# Nanobody variants against a calponin-homology domain protein

The target is a calponin-homology (CH) domain-containing protein from Hexacorallia, and the sequence used may be a single domain of it. The site is largely helical, mixing nonpolar and charged side chains with adjoining loops.

Target sequence: MAFRPFHPSAADSKGKMASKWDKETARDICAWIQRATGESVPSDDPTSFAETLNDGQTLCKLANQIKPGAIKKINKMKMPFHKMENIGWFSDFLREYGVQAEYIFVTVDLYEKQNVPQVLIALKWLKIESEKKGVKL

Starting nanobody (VHH): DVQLQASGGGSVQAGGSLRLSCVASQNIFNLAIMGWYRQVPGSQRERVALIYNGEIYYAGSVEGRFTISRDNAKNSIYLQMNNLKPEDSAVYYCRAENYGFYWGQGTQVTVSS

A model of the two together, with the target as the first chain:
């Protein structure tokens, strides 16, 4: 299994995250999420994007729209344990669905906002992979 | 590349105890998240216990009965499972995250009534 490079510190990630935010891709991905799930996700700001996705519920719903039954349970409780479990189920889905390891994110990338651009990258490549498999959302 | 080796499963009677071990191939100080999951056939893996930022969390169904711990010198985490119930029967997995996420192989726990 591929090993990802070292993640920068939170302060470095925040500054680098803002300068690297691909707004055009974010708008496309947020529109896609809304079509698939009905959930609105802000696209202009990585912090608002990550905060909206923080509990992993919308991401798990997206997975189930792409592949029905992929994630059998989605936690609704607001505790870190449950939110991070949802995020982990989605990350597992990315790998199982065929998204390459260098495009996948880990829990703290989203939950701690340590690398929100990586979350966007993962969603971009999930969309590409789903389209290759004939999924229309 | 992190490799995880889980062990310690087996068969016990209800009310019994087991201790699971998970050894990491790398220094566990570099792992942001470590935890134990379990899976019964037909279900998704569910989180049982978690260490995150030095904080410990448990699923409600095991709180008070299970204890996760870590031994940094041995690059290991453990799951002490007391007062086991038939519904605890599952394959147990350890999971860790740093720059990627990694699963150990499963270890079977079977609790007879």
């Amino acid at each position: 299994m591929a090993f990802r490079p070292f993640h920068p510190s939170a302060a470095d990630s925040k500054g680098k995250m803002a300068s690297k935010w691909d707004k055009e891709t974010a708008r496309d991905i947020c529109a896609w999420i809304q079509r698939a799930t009905g959930e609105s996700v802000p696209s202009d700001d990585p912090t608002s994007f990550a905060e909206t996705l923080n509990d992993g519920q919308t991401l798990c719903k997206l997975a189930n729209q792409i592949k029905p039954g992929a994630i059998k349970k989605i936690n609704k409780m607001k505790m870190p344990f449950h939110k991070m479990e949802n995020i982990g189920w989605f990350s597992d889905f990315l790998r199982e669905y065929g998204v390459q390891a260098e495009y996948i994110f880990v829990t703290v990338d989203l939950y701690e906002k340590q690398n929100v651009p990586q979350v966007l990258i993962a969603l971009k490549w999930l969309k590409i992979e789903s389209e290759k498999k004939g999924v229309k959302l | 590349d992190v490799q995880l080796q889980a062990s310690g499963g087996g068969s016990v009677q209800a009310g019994g105890s087991l201790r699971l071990s998970c050894v990491a191939s790398q220094n566990i100080f570099n792992l942001a998240i470590m935890g134990w999951y379990r899976q019964v056939p037909g279900s998704q893996r569910e989180r049982v216990a978690l260490i995150y930022n030095g904080e410990i969390y448990y699923a409600g169904s095991v709180e008070g009965r299970f204890t996760i711990s870590r031994d940094n010198a041995k690059n290991s985490i453990y799951l002490q499972m007391n007062n086991l119930k038939p519904e605890d029967s599952a394959v147990y997995y350890c999971r860790a995250e740093n720059y990627g996420f990694y699963w150990g192989q499963g270890t079977q726990v079977t609790v007879s009534s």

All structures and binding outcomes here are computed predictions, not measurements. Residues are numbered sequentially along each chain, not by an antibody scheme. Each variant is made from and compared with the working design, the best so far, which is initially the starting nanobody.

## 1. Y57W

Binder Y57, in CDR2, packs against target F81. With tryptophan there, predicted affinity falls sharply. The variant has no reliable docked position, possibly because the larger ring does not fit beside F81.

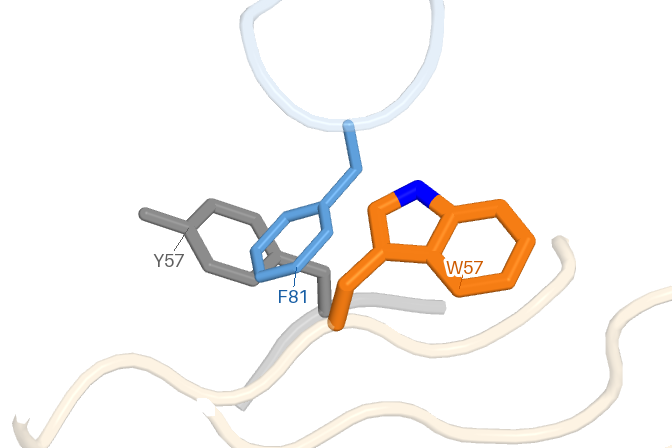
Y57W beside target F81, with the old side chain gray, the new one orange and target residues blue. Only one of the repeated predictions is pictured each time, with dashes for its possible hydrogen bonds; the description keeps to bonds found in a majority of the models.

## 2. Y58W + F101P + Y102Q

In CDR3, F101 lies against target S91, D92, R95 and I104. Binder Y58 and Y102 only graze target F81 and A2, respectively. The combination is predicted to impair binding severely. P101 keeps a backbone hydrogen bond to target R95 but packs only on S91, and W58 makes no stable contact. Losing the phenyl ring may matter, though no change is isolated.

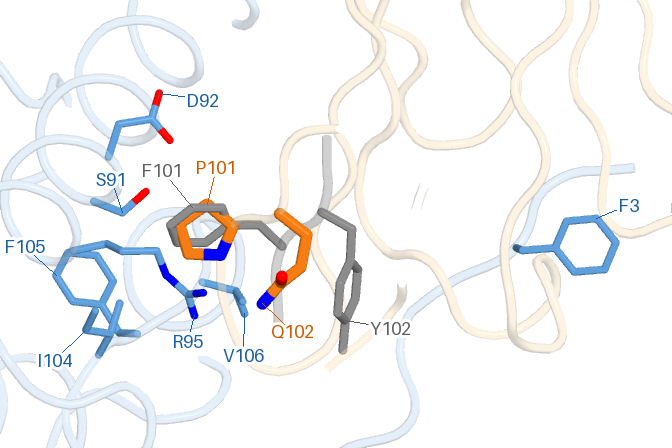
F101P and Y102Q with target S91, D92, R95 and I104.

## 3. Y57F

This change removes the hydroxyl from the ring resting on target F81. Predicted affinity is essentially unchanged, and the working design keeps Y57. F57 packs in the same way, suggesting that the hydroxyl is dispensable.

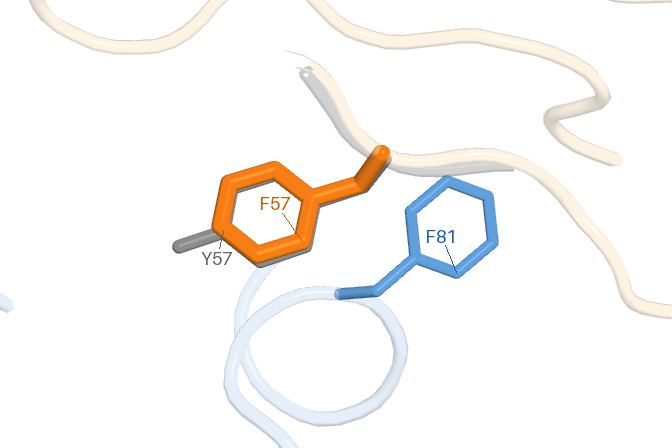
Y57F beside target F81.

## 4. Y58N

CDR2 residue Y58 makes only marginal contact with target F81. Asparagine causes a steep fall in predicted affinity. N58 still grazes F81, but binder F101 and W103 lose their contacts with target D92. The local contacts do not explain this effect.

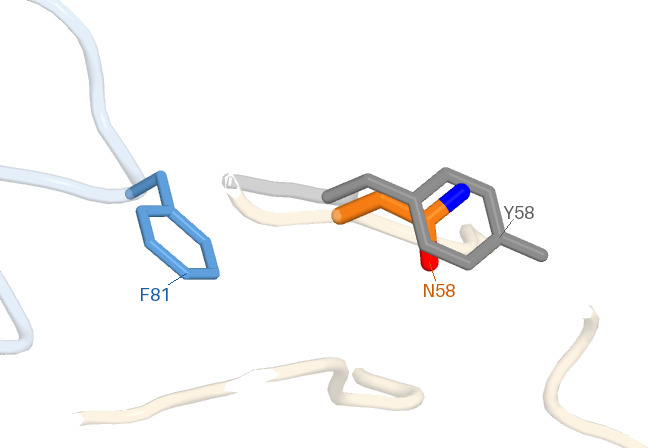
Y58N near target F81.

## 5. L50V + Y52F + Y57F

Binder L50 and Y57 both pack on target F81, while Y52 contacts M84 and hydrogen-bonds to E112. Predicted affinity falls. The F81 contacts persist, and F52 gives up the hydrogen bond while adding target V108 and Y111. Since Y57F alone is neutral, the shorter V50 or the missing hydroxyl at 52 may be responsible.

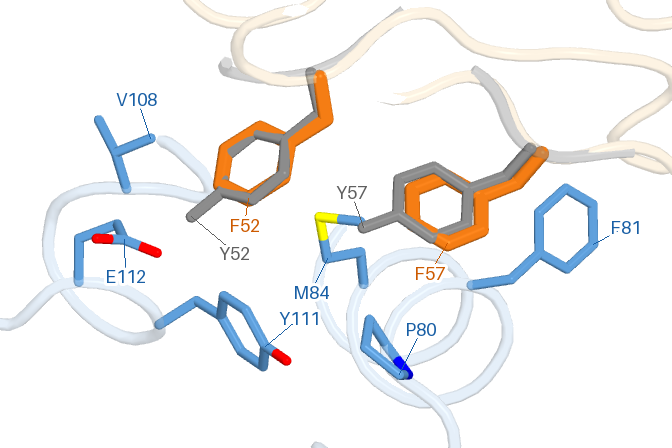
Y52F and Y57F with target F81, M84, V108, Y111 and E112.

## 6. E97L + N98Y + Y99V

In CDR3, E97 hydrogen-bonds to target T107, N98 brushes V106, and Y99 packs on P5 and H7. These changes are predicted to impair binding greatly. The nanobody shifts, and its framework loses backbone hydrogen bonds to target E85 and W89. Y98 reaches target V108, but L97 bonds to T107 only through its own backbone. Removing the carboxylate plausibly loosens the loop.

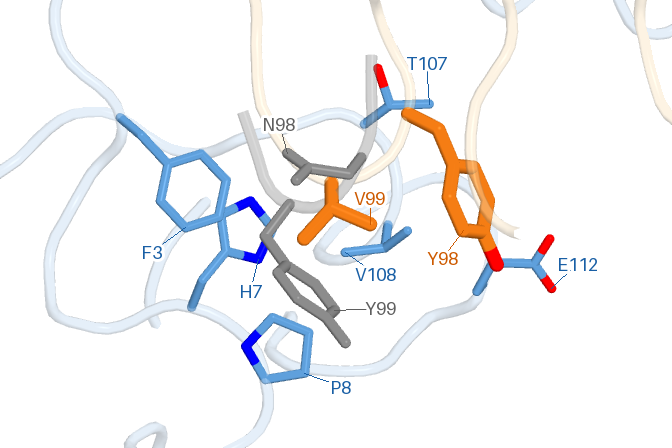
Y99V and N98Y with target H7, T107 and V108.

## 7. Y52R + Y58S + Y102T

Binder Y52 engages target M84 and E112, whereas Y58 and Y102 hardly reach the target. Predicted affinity drops far below that of the working design. No dependable complex is modelled, so the cause is unresolved, though Y58 has already proved sensitive.

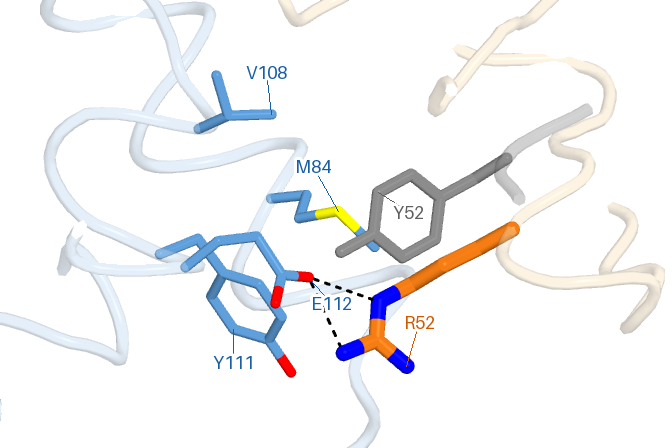
Y52R with target M84, V108, Y111 and E112.

## 8. L50W

CDR2 residue L50 sits against target F81. Tryptophan is predicted to impair binding substantially. W50 also reaches target M84, but binder A59 leaves F81, and binder F101 loses its D92 packing and its bond to target R95. The added bulk probably disturbs the wider fit.

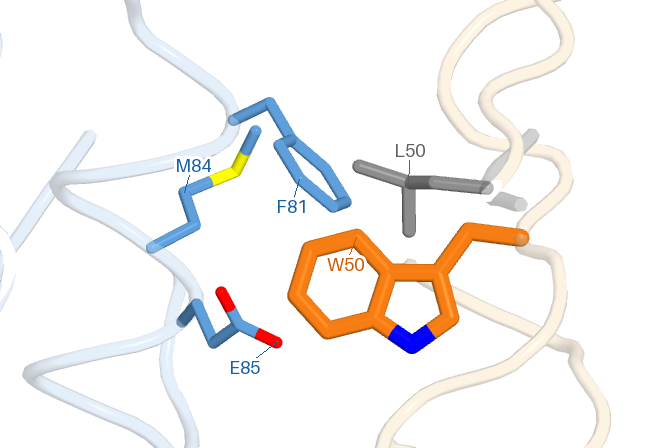
L50W with target F81, M84 and E85.

## 9. I33R

In CDR1, I33 packs against target T107. Predicted affinity falls heavily with arginine. The model cannot place this variant with confidence, perhaps because a long, charged side chain suits this close contact poorly.

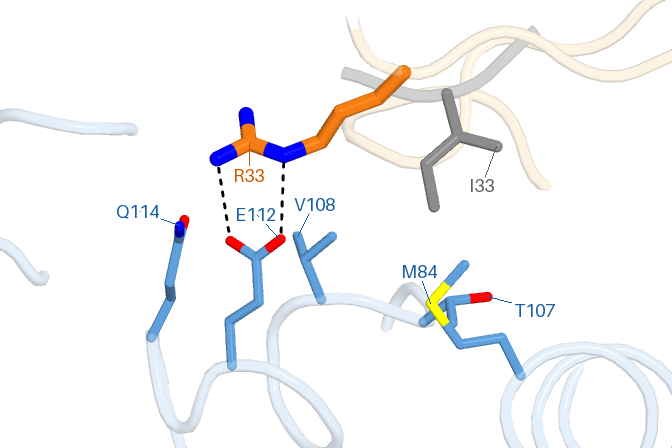
I33R with target M84, T107, V108 and E112.

## 10. L50G + Y52R + G100F

Binder L50 covers target F81, Y52 meets M84 and E112, and G100 skims R4 and V106. The result is a large fall in predicted affinity. R52 forms a salt bridge with target E112 and F100 reaches A101, but G50 loses F81 and R52 loses M84. The new contacts apparently fail to offset the lost nonpolar packing.

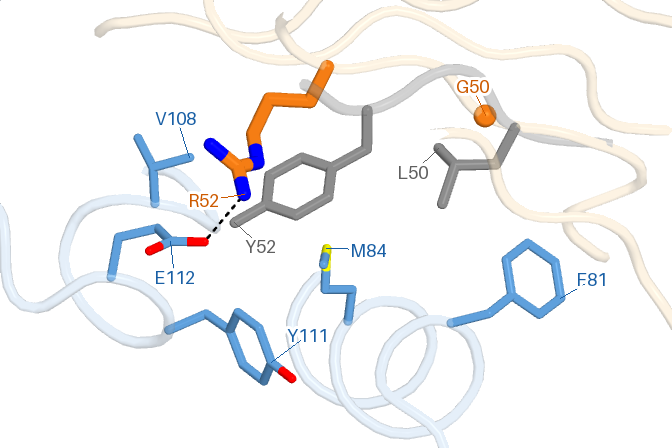
Y52R and L50G with target F81, M84 and E112.

## 11. Y58E + R95Y + Y99T

Binder R95 forms a salt bridge with target D92, Y99 rests on P5 and H7, and Y58 grazes F81. Together the changes are predicted to impair binding markedly. Y95 has no lasting contact, and T99 only skims the target. Binder R45 now pairs with D92 but lies near the like-charged target R95. Both the lost bridge and the replacement of Y58 are plausible causes.

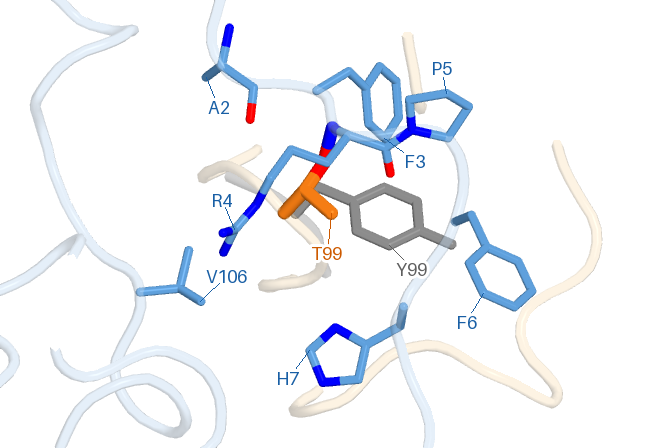
Y99T with target R4, P5, H7 and V106.

## 12. Q26M + Y52S + F101D

Binder Q26 has no stable contact, Y52 packs on target M84 and E112, and F101 covers S91, D92, R95 and I104. Predicted affinity falls steeply, and the docking becomes uncertain. Two interface rings are removed at once, and D101 might also repel target D92.

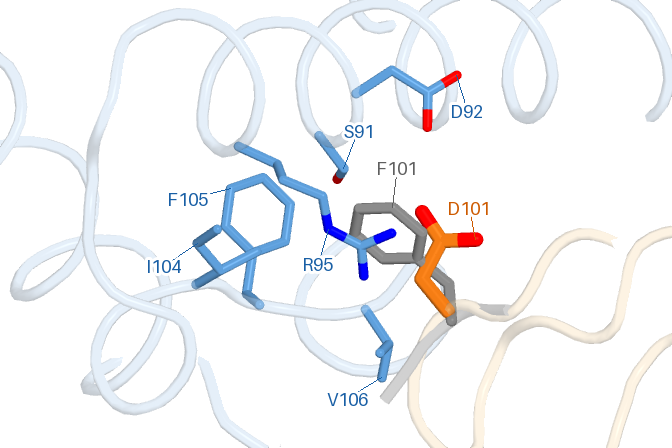
F101D superimposed on the earlier complex, with target S91, D92, R95 and I104.

## 13. Y58L

Leucine replaces the tyrosine at the edge of target F81. This is predicted to impair binding strongly. L58 still grazes F81, while binder F101 loses its packing and W103 its hydrogen bond to target D92. As polar and nonpolar replacements both fail, Y58 may support the binder's own shape.

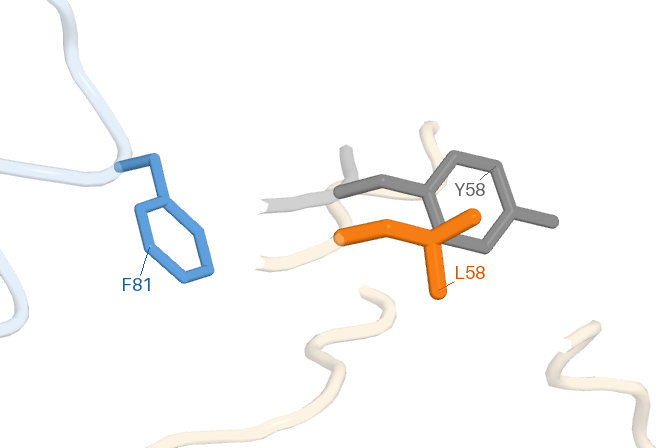
Y58L near target F81.

## 14. G100Y

CDR3 residue G100 only brushes target R4 and V106. Predicted affinity rises, and the variant becomes the working design. Y100 packs on target K16 and A101, while binder I33 gains V108 and E97 packs against T107. The ring likely fills space that glycine leaves empty. F100 also reaches A101 in variant 10, where the accompanying changes may mask a benefit.

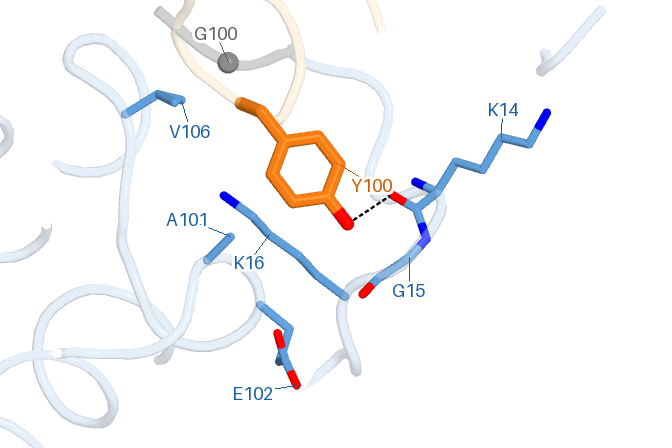
G100Y with target K16, A101 and V106.

## 15. Y52F + Y57M + Y99K

Binder Y52 contacts target M84 and E112, and Y57 contacts F81. Y99 now packs on target D12 and makes a backbone hydrogen bond to K16. The set is predicted to improve binding, and all three changes are carried forward. F52 loses the E112 hydrogen bond but adds V108, M57 keeps F81, and K99 merely grazes V106. Better nonpolar packing may contribute, though no change can be credited alone. The tolerance of F52 here points toward L50V as the liability in variant 5.

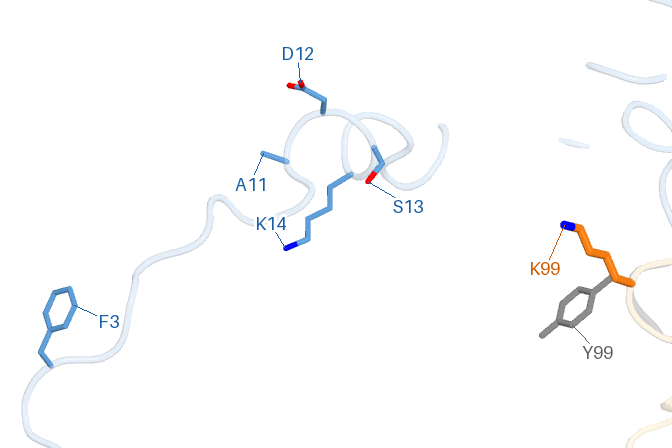
Y99K with target A11, D12 and S13.

## 16. L31F + A32S + I33L

In CDR1, L31 and A32 have no consistent contact, and I33 packs on target T107 and V108. Predicted affinity rises, and all three changes join the working design. S32 takes over V108, L33 keeps T107, and F31 makes no stable contact. Binder F52 adds target T107 and Y111, and G42 gains a backbone hydrogen bond to K72. The loop may seat better as a whole.

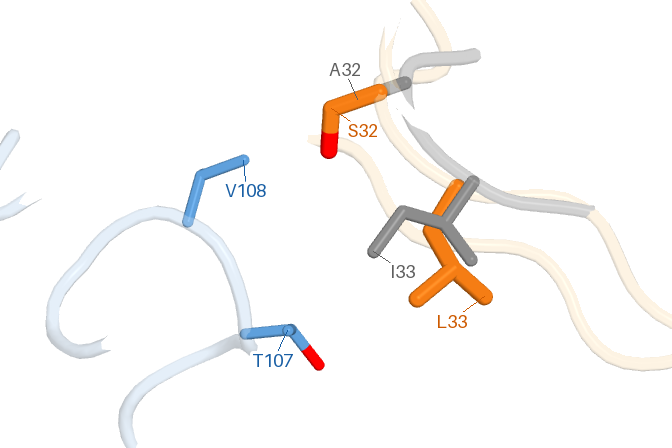
I33L and A32S with target T107 and V108.

## 17. F52L + A59S + R95S

Binder F52 spans target M84, T107, V108, Y111 and E112, and A59 touches F81. Binder R95 bonds to target S91 and D92. Predicted affinity falls a long way, so the changes are dropped. The nanobody repositions: S59 retains F81, but L52 loses T107 and V108, and S95 disengages. The smaller side chain at 52 and the missing salt bridge may both contribute.

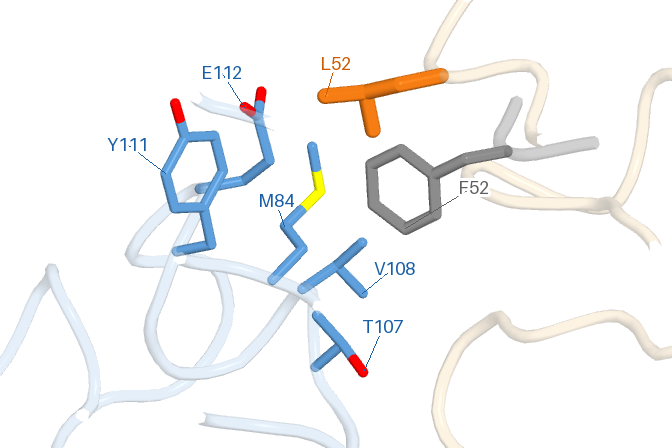
F52L with target M84, T107, V108, Y111 and E112.

## What the predictions favor

The best design is variant 16, carrying L31F + A32S + I33L + Y52F + Y57M + Y99K + G100Y. Its interface is modelled with confidence, and its predicted affinity is far above that of the start.

Final sequence: DVQLQASGGGSVQAGGSLRLSCVASQNIFNFSLMGWYRQVPGSQRERVALIFNGEIMYAGSVEGRFTISRDNAKNSIYLQMNNLKPEDSAVYYCRAENKYFYWGQGTQVTVSS

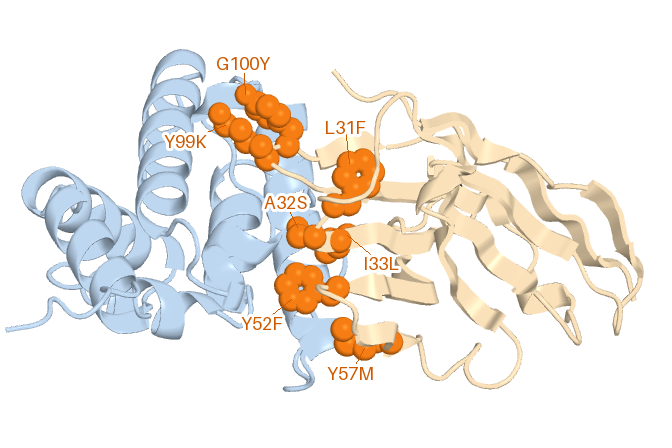
The final complex, with the target pale blue, the binder pale orange and side chains that differ from the start as orange spheres.

The predictions favor moderately sized nonpolar side chains around target F81 and M84, supplied by binder L50 and M57, with A59 alongside. The surface around target T107, V108 and Y111 suits binder S32, L33 and an aromatic ring at 52, which need not hydrogen-bond to E112. In CDR3, tyrosine at 100 is favored against target A101, and F101 covers the patch around target S91 and I104.

Polar contacts complete the modelled interface. Binder R95 and W103 engage target D92, and E97 bonds to T107. Framework residues G42, Q44, R45 and R47 hydrogen-bond to target K72, K73, E85 and W89, although none is varied here.

The predictions disfavor tryptophan at binder positions 50 and 57, arginine at 33, and replacing Y58 despite its slight contact. Shrinking L50, removing the ring at 52, and replacing binder R95, E97 or F101 also appear unfavorable, but that evidence comes only from combined changes.